Scientist: The target is FlgD, the basal-body rod modification protein of Legionella: MSDAINPTQDMGVSQADYLKLFMQELSYQDPLKPVDNKEFMAQMAQISSLQEAQKTNQTLAELNQWISNNNGLMLLGKKVTINGSNQEGVVSKVELSANNLPIIHVLMNSGENPRVLLTDISSVWNPSSKGM

The starting design is a 91-residue minibinder: SDSDEDQALLMLLILLIEKTVKTLREQPGKKGPIEVTVTQPAAGLRATKVVDRDNPNNYKLEAELIEPGESSEIQVTVKDISEEEFRRRLQ

Co-folded model of the target and the binder:
């Protein structure tokens, strides 16, 4: 079943409809079936066609708005310092839930891995920046 | 910078989670809490959502850096979880 659909060969099916079929295939099949990211990225590129990019862009905009409203996700992978400390760390994990404040896991240069709140973070920067 | 590419990839993984959850909630006859995990091993990124299909405001979303793997393939895992496991995960 999952082998029967190829996004580059479905000329009579819109890219948004293909994405729905792909997602439904994941839902009805073995949930452990891997998905190739090159195939996913190719599908996203096809969705950039005039008609399909409109739907995908709205979904991405909604997701971007949600991420912006949950500032903790944007911290993943960034270097941070924790209140009252010159110790640096990297945000290794972010937990979000409906009923709790975001929980930020920081892997400190010391090797400790504290769980902190956003308000406990005093500095944030990109690890690829020179001189930081 | 790799950080901008990682953020874009993280957004795509979360998008895939949200679309997967939406599709699963639209299935007739399937109810209860689920776990959806999406991983891009080569980038060292994993996102996991546990959510009640009957009440999507009951959820926990985790995004994490993991030890990079060899595969560039996005891996998706979906499984039903018990109410007991769900409550434990929300704690």
């Amino acid at each position: 079943m999952s082998d029967a659909i190829n996004p580059t060969q479905d000329m009579g099916v819109s890219q948004a409809d293909y994405l729905k079929l792909f997602m439904q295939e994941l839902s009805y099949q073995d949930p452990l079936k891997p998905v190739d990211n090159k195939e996913f990225m190719a599908q996203m590129a096809q969705i950039s066609s005039l008609q399909e990019a409109q739907k995908t862009n709205q979904t991405l905009a909604e997701l971007n708005q949600w991420i912006s409203n949950n500032n903790g996700l944007m911290l993943l992978g960034k270097k941070v310092t924790i209140n009252g400390s010159n110790q640096e760390g990297v945000v290794s994990k972010v937990e979000l839930s409906a009923n709790n404040l975001p929980i930020i896991h920081v892997l400190m240069n010391s090797g400790e891995n504290p769980r902190v709140l956003l308000t406990d973070i005093s500095s944030v920067w990109n690890p690829s920046s020179k001189g930081m | 910078s790799d950080s901008d590419e990682d953020q874009a990839l993280l957004m795509l993984l979360i998008l895939l989670i949200e679309k997967t959850v939406k599709t699963l909630r639209e299935q007739p006859g399937k109810k209860g809490p689920i776990e959806v995990t999406v991983t891009q091993p080569a980038a060292g990124l994993r996102a996991t959502k546990v959510v009640d299909r009957d009440n999507p405001n009951n959820y926990k979303l985790e995004a994490e850096l993991i030890e990079p793997g060899e595969s560039s393939e996005i891996q998706v895992t979906v499984k039903d979880i018990s109410e007991e496991e769900f409550r434990r995960r929300l704690q």

How does it sit on the target?

Colleague: The structures here are computed rather than measured, and each change in binding reflects how a model rates the interface. The binder's third strand pairs with a target strand, with backbone hydrogen bonds from binder L61, A63 and L65 to target L96, V94 and S92. Binder K60 and E62 form salt bridges with target E95 and K93, respectively, and binder Y59 rests against target S97 and A98. Alongside, the binder's first helix lays Q7, L10 and I14 against target M74, L76 and L73, among other contacts. This is our first template, the best design so far, in which swaps are made.

Scientist: What happens with L15→W + E73→R?

Colleague: Predicted binding is essentially unchanged, so the template stays. In the first helix, tryptophan keeps the leucine's contact with target L60 and trades T59 for L63. Loop residue 73 reverses its charge and moves from target P34 to S27, with no evident net gain.

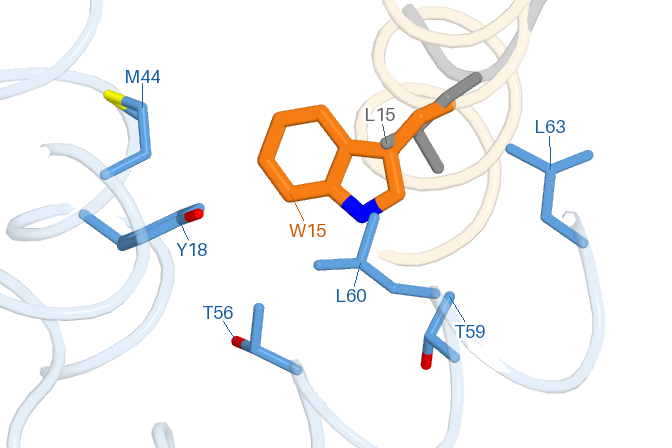
L15→W is shown with the old side chain in gray, the new one in orange and target residues, including T59, L60 and L63, in blue. Here and below, any dashes link polar atoms that lie close in one sampled model; only those that persist from model to model count as bonds in the text.

Scientist: And S3→P + Y59→W?

Colleague: This pair is predicted to boost binding and becomes the template. Proline, at the start of the first helix, settles against target N126, which serine only grazed. On the third strand, the larger ring keeps target S97 and A98 and reaches L96, while a backbone hydrogen bond forms with A98. Binder K60 gains packing against target E95, though binder L61 loses its packing against target L96. Either swap could be responsible.

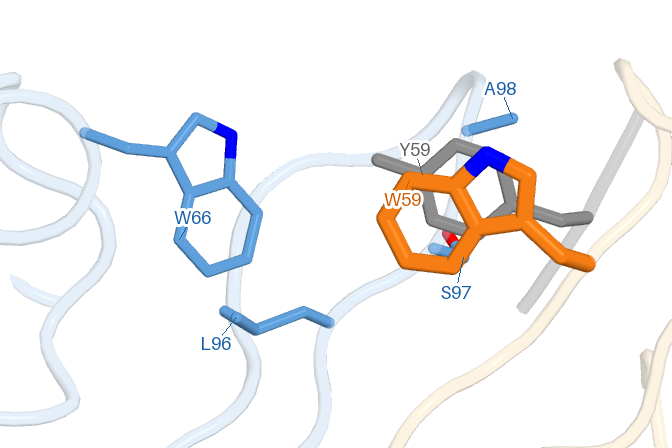
Y59→W is shown with target W66, L96, S97 and A98.

Scientist: What about E26→Q + K30→E?

Colleague: The design is predicted to be neutral and is set aside. Neither position, in the first helix and the following loop, touches the target consistently before or after, which may be why the charge changes matter little.

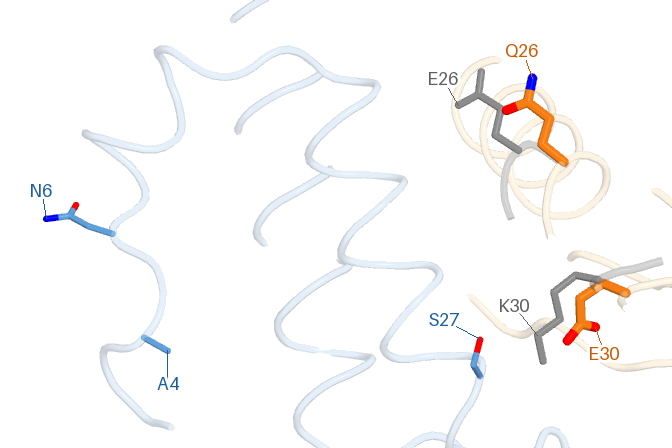
E26→Q + K30→E is shown with target A4, N6 and S27.

Scientist: How does L61→Y + A63→P fare?

Colleague: Predicted binding is greatly reduced, and the template stands. Both strand positions keep a backbone hydrogen bond and even add contacts, tyrosine with target L96 and proline with target L73, V94 and L96, but the binder sits differently. Proline lacks an amide hydrogen and restricts the backbone, so it plausibly distorts the strand pairing, although tyrosine may contribute.

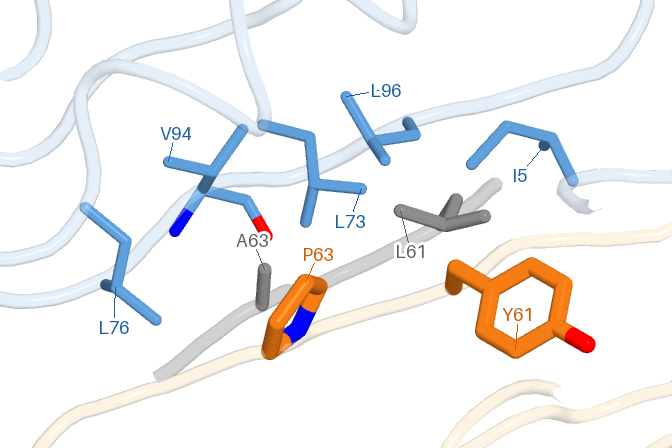
L61→Y + A63→P appears with target L73, L76, V94 and L96.

Scientist: What does L65→G + K79→L do?

Colleague: It is expected to hurt, so it is dropped. Glycine keeps the backbone bond to target S92 but loses the leucine's packing against target L76 and S92, and its flexibility may loosen the third strand. On the fourth strand, L79 finds a new contact with target L32, which apparently does not compensate.

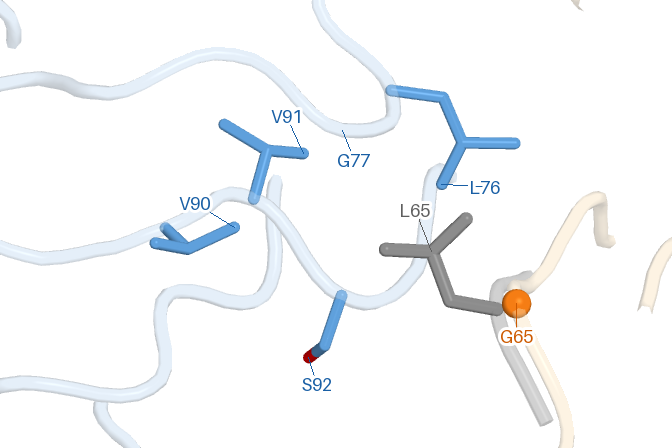
L65→G is shown with target L76, G77 and S92.

Scientist: And P41→Q + K79→R?

Colleague: Predicted binding stays about the same, as does the template. Neither the loop position nor the fourth-strand position has a lasting target contact with either side chain.

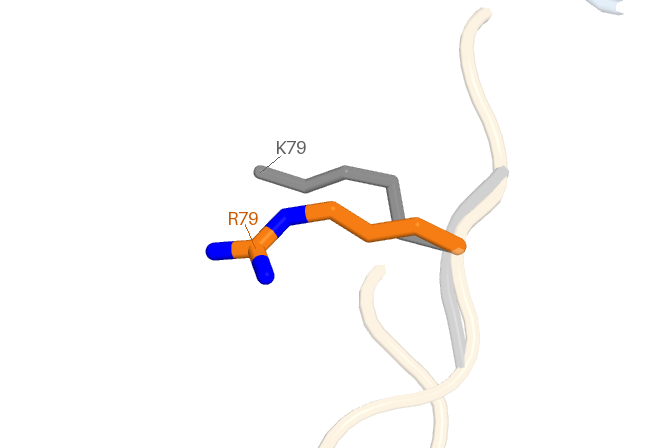
K79→R is shown with the old binder overlaid on the new pose and no target residue near enough to draw.

Scientist: What comes of K30→M + D80→N?

Colleague: By the model, this design is about as likely to bind, and it is not kept. Both positions gain contacts: the loop methionine meets target L26, and N80 in the fourth strand makes a backbone hydrogen bond to target Q29. Binder L10 also reaches target L73. Extra contacts alone need not improve the prediction.

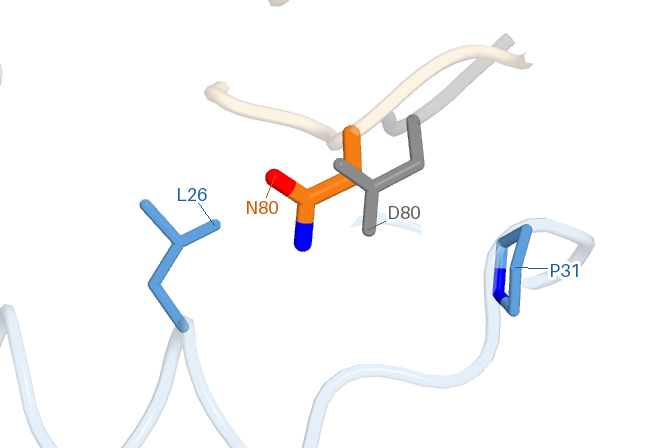
D80→N appears with target L26 and P31.

Scientist: How about E26→L + V76→E?

Colleague: Predicted binding is improved, making this the new template. Helix position 26 still has no stable target partner, and fourth-strand position 76 gives up its hydrophobic contact with target F40. As the binder shifts, its L10 gains target L73, while its W59 loses the backbone bond to target A98. These contacts do not clearly explain the gain.

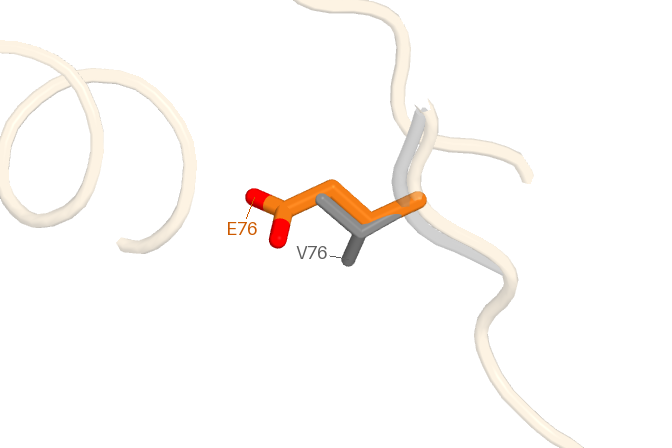
V76→E is shown with the old binder superposed on the new pose and no target residue within drawing range.

Scientist: What happens with D4→E + W59→Y?

Colleague: The pair is predicted to be neutral, so the template keeps D4 and W59. Helix position 4 stays off the interface. Tyrosine loses target L96 but still lies against S97 and A98, and hydrogen-bonds to the S97 backbone. Binder L10 and K60 lose packing against target L73 and E95. Either ring seems to serve, which cautions against crediting tryptophan alone for the earlier gain.

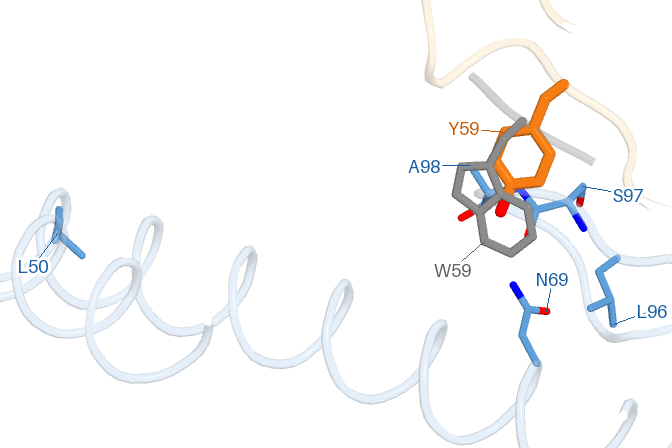
W59→Y is shown with target L96, S97 and A98.

Scientist: And E64→Y + L90→F?

Colleague: These swaps are expected to make little difference and are left out. On the third strand, tyrosine leans on target K93 as glutamate did, suggesting that a negative charge is dispensable there. Position 90, in the second helix, remains without a regular target contact.

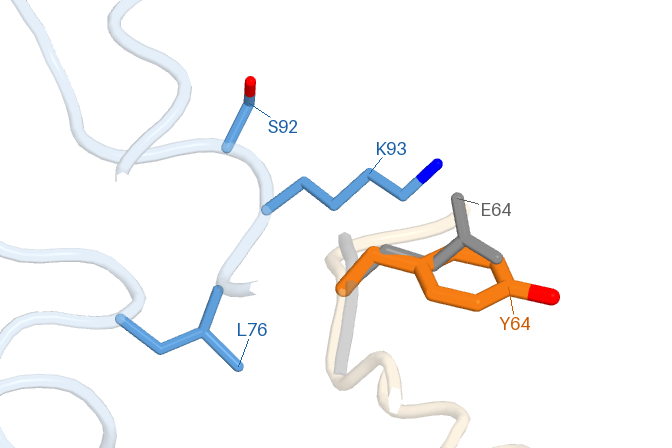
E64→Y appears with target L76, S92 and K93.

Scientist: What about M11→V + W59→L?

Colleague: This design is predicted to diminish binding, and the template holds. Leucine only brushes target L96, S97 and A98, a stretch that a broad, flat ring probably covers better. In the first helix, valine meets target F22, where the template's methionine had no persistent partner. Binder L61 gains target W66, but binder L10 loses target L73 and L76, so the cost could come from the helix as well as the strand.

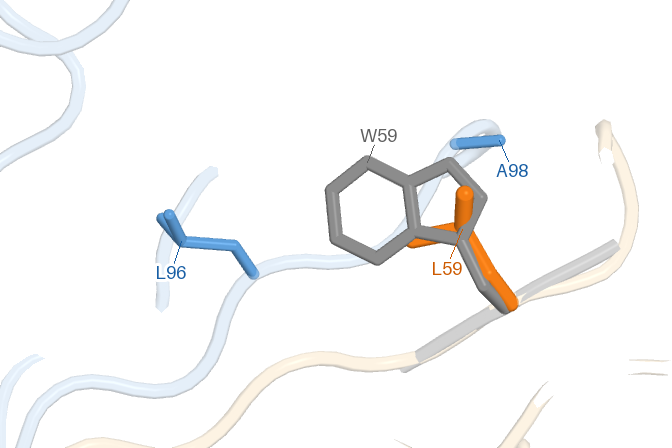
W59→L is shown with target L96 and A98, with the old binder overlaid on the new pose.

Scientist: How does Q7→V + E62→K fare?

Colleague: It is predicted to be deleterious and is discarded. Valine preserves the helix's contact with target M74. On the strand, lysine still touches target K93, but like charges replace the salt bridge. It also loses contact with target E95, and binder K60 loses its own salt bridge to that residue. Poorer charge pairing is a plausible cause, though the swaps are not separated.

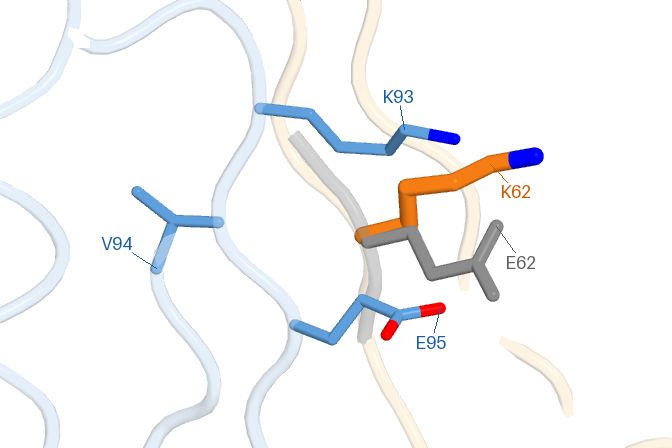
E62→K is shown with target K93, V94 and E95.

Scientist: What does A63→W + I74→L do?

Colleague: The design is far less likely to bind, by the model, so neither swap is kept. Loop position 74 stays off the interface. Tryptophan retains the backbone bond to target V94 and presses against L76, V94 and L96. Binder W59 and K60 gain contacts, but binder L10, I14 and L65 lose their packing against target L76, L73 and S92, respectively. The bulky ring probably wedges apart surfaces that alanine lets meet.

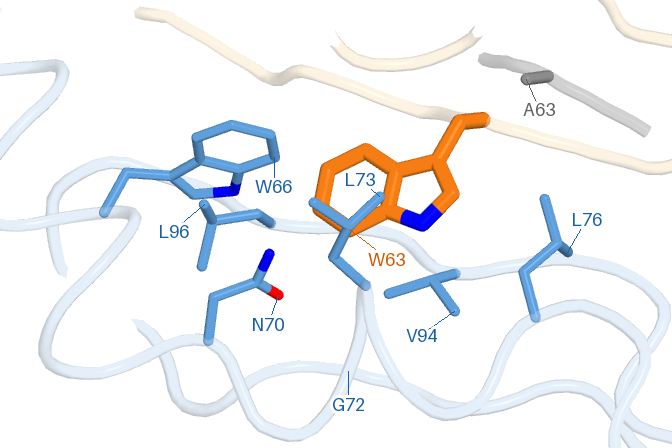
A63→W appears among target residues including L73, L76, V94 and L96.

Scientist: And L61→G + L65→F?

Colleague: Predicted binding is reduced, leaving the template as it is. Both strand positions keep their backbone bonds, but glycine loses the side-chain contact that leucine makes with target L96 in this template. Phenylalanine keeps target L76 and lies against G77 instead of S92. Lost hydrophobic packing, a floppier strand or an ill-fitting ring could each contribute.

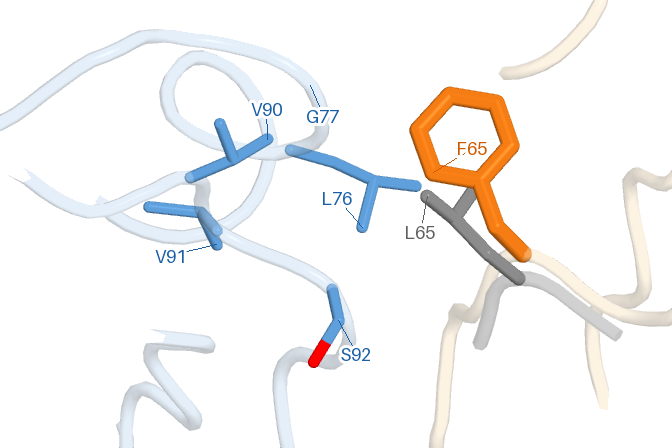
L65→F is shown with target L76, G77 and S92.

Scientist: What comes of L15→A + E62→I?

Colleague: The pair is expected to help and joins the template. Helix position 15 now has no consistent target contact as either leucine or alanine. Isoleucine stays against target K93 and E95, giving up the salt bridge to the former but removing a like charge beside the latter. Its branched side chain also suits a strand. An uncharged residue may fit best beside these opposite charges, since glutamate and lysine each repel one, though alanine's share is unknown.

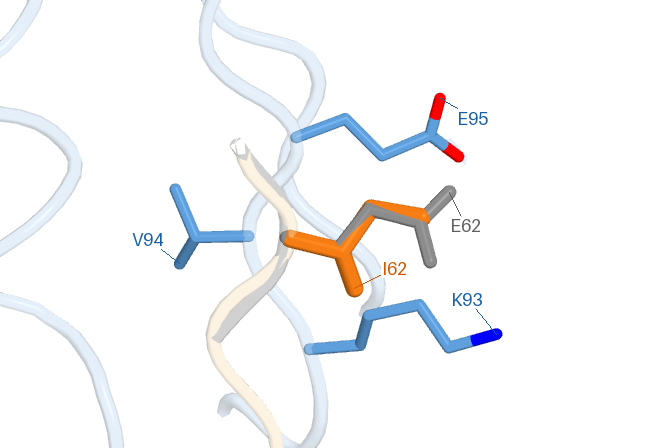
E62→I appears with target K93, V94 and E95.

Scientist: How about D4→E + D54→A?

Colleague: Predicted binding is about unchanged, and the template stays. Neither the helix position nor the loop position engages the target steadily, before or after.

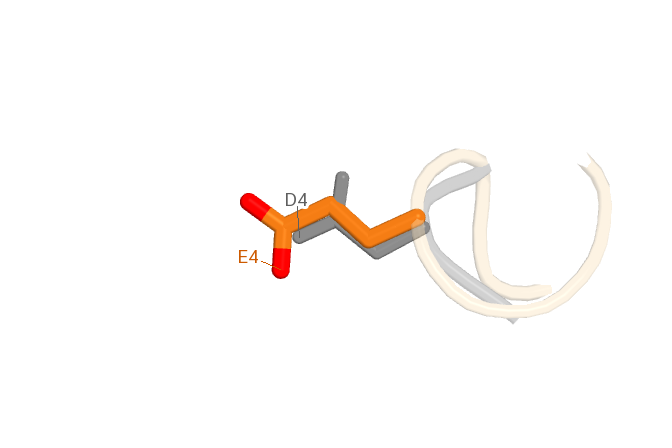
D4→E is shown with no target residue close enough to draw.

Scientist: Which design is best overall?

Colleague: The one carrying S3→P + L15→A + E26→L + Y59→W + E62→I + V76→E. By the model, it is far more likely to bind than the starting design, and its interface is predicted with confidence. Its sequence is: SDPDEDQALLMLLIALIEKTVKTLRLQPGKKGPIEVTVTQPAAGLRATKVVDRDNPNNWKLIAELIEPGESSEIQETVKDISEEEFRRRLQ

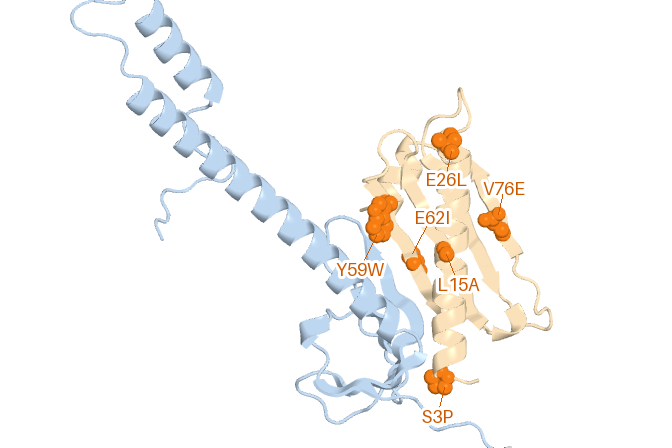
The final complex is shown with the target in pale blue, the binder in pale orange and side chains that differ from the start as orange spheres.

Scientist: So what does this target want from a binder?

Colleague: The predictions favor a binder strand paired with target S92, V94 and L96, supported by a helix whose L10, M11 and I14 cover the hydrophobic patch at target L73 and L76. Near the helix's start, binder P3 meets target N126, and binder Q7 touches target M74 and hydrogen-bonds to the target's L73 backbone.

Because the swaps come in pairs, preferences at single positions are inferences. Along the binder strand, the predictions favor an aromatic ring at 59, lysine at 60 for target E95, leucines at 61 and 65, an uncharged branched residue at 62 and a small alanine at 63, while 64 accepts glutamate or tyrosine. Swaps away from this interface mostly change little. The choices to avoid are those seen in the designs predicted to bind worse: leucine at 59, lysine at 62, glycine at 61 or 65, possibly aromatic rings at those two positions, and above all proline or tryptophan at 63.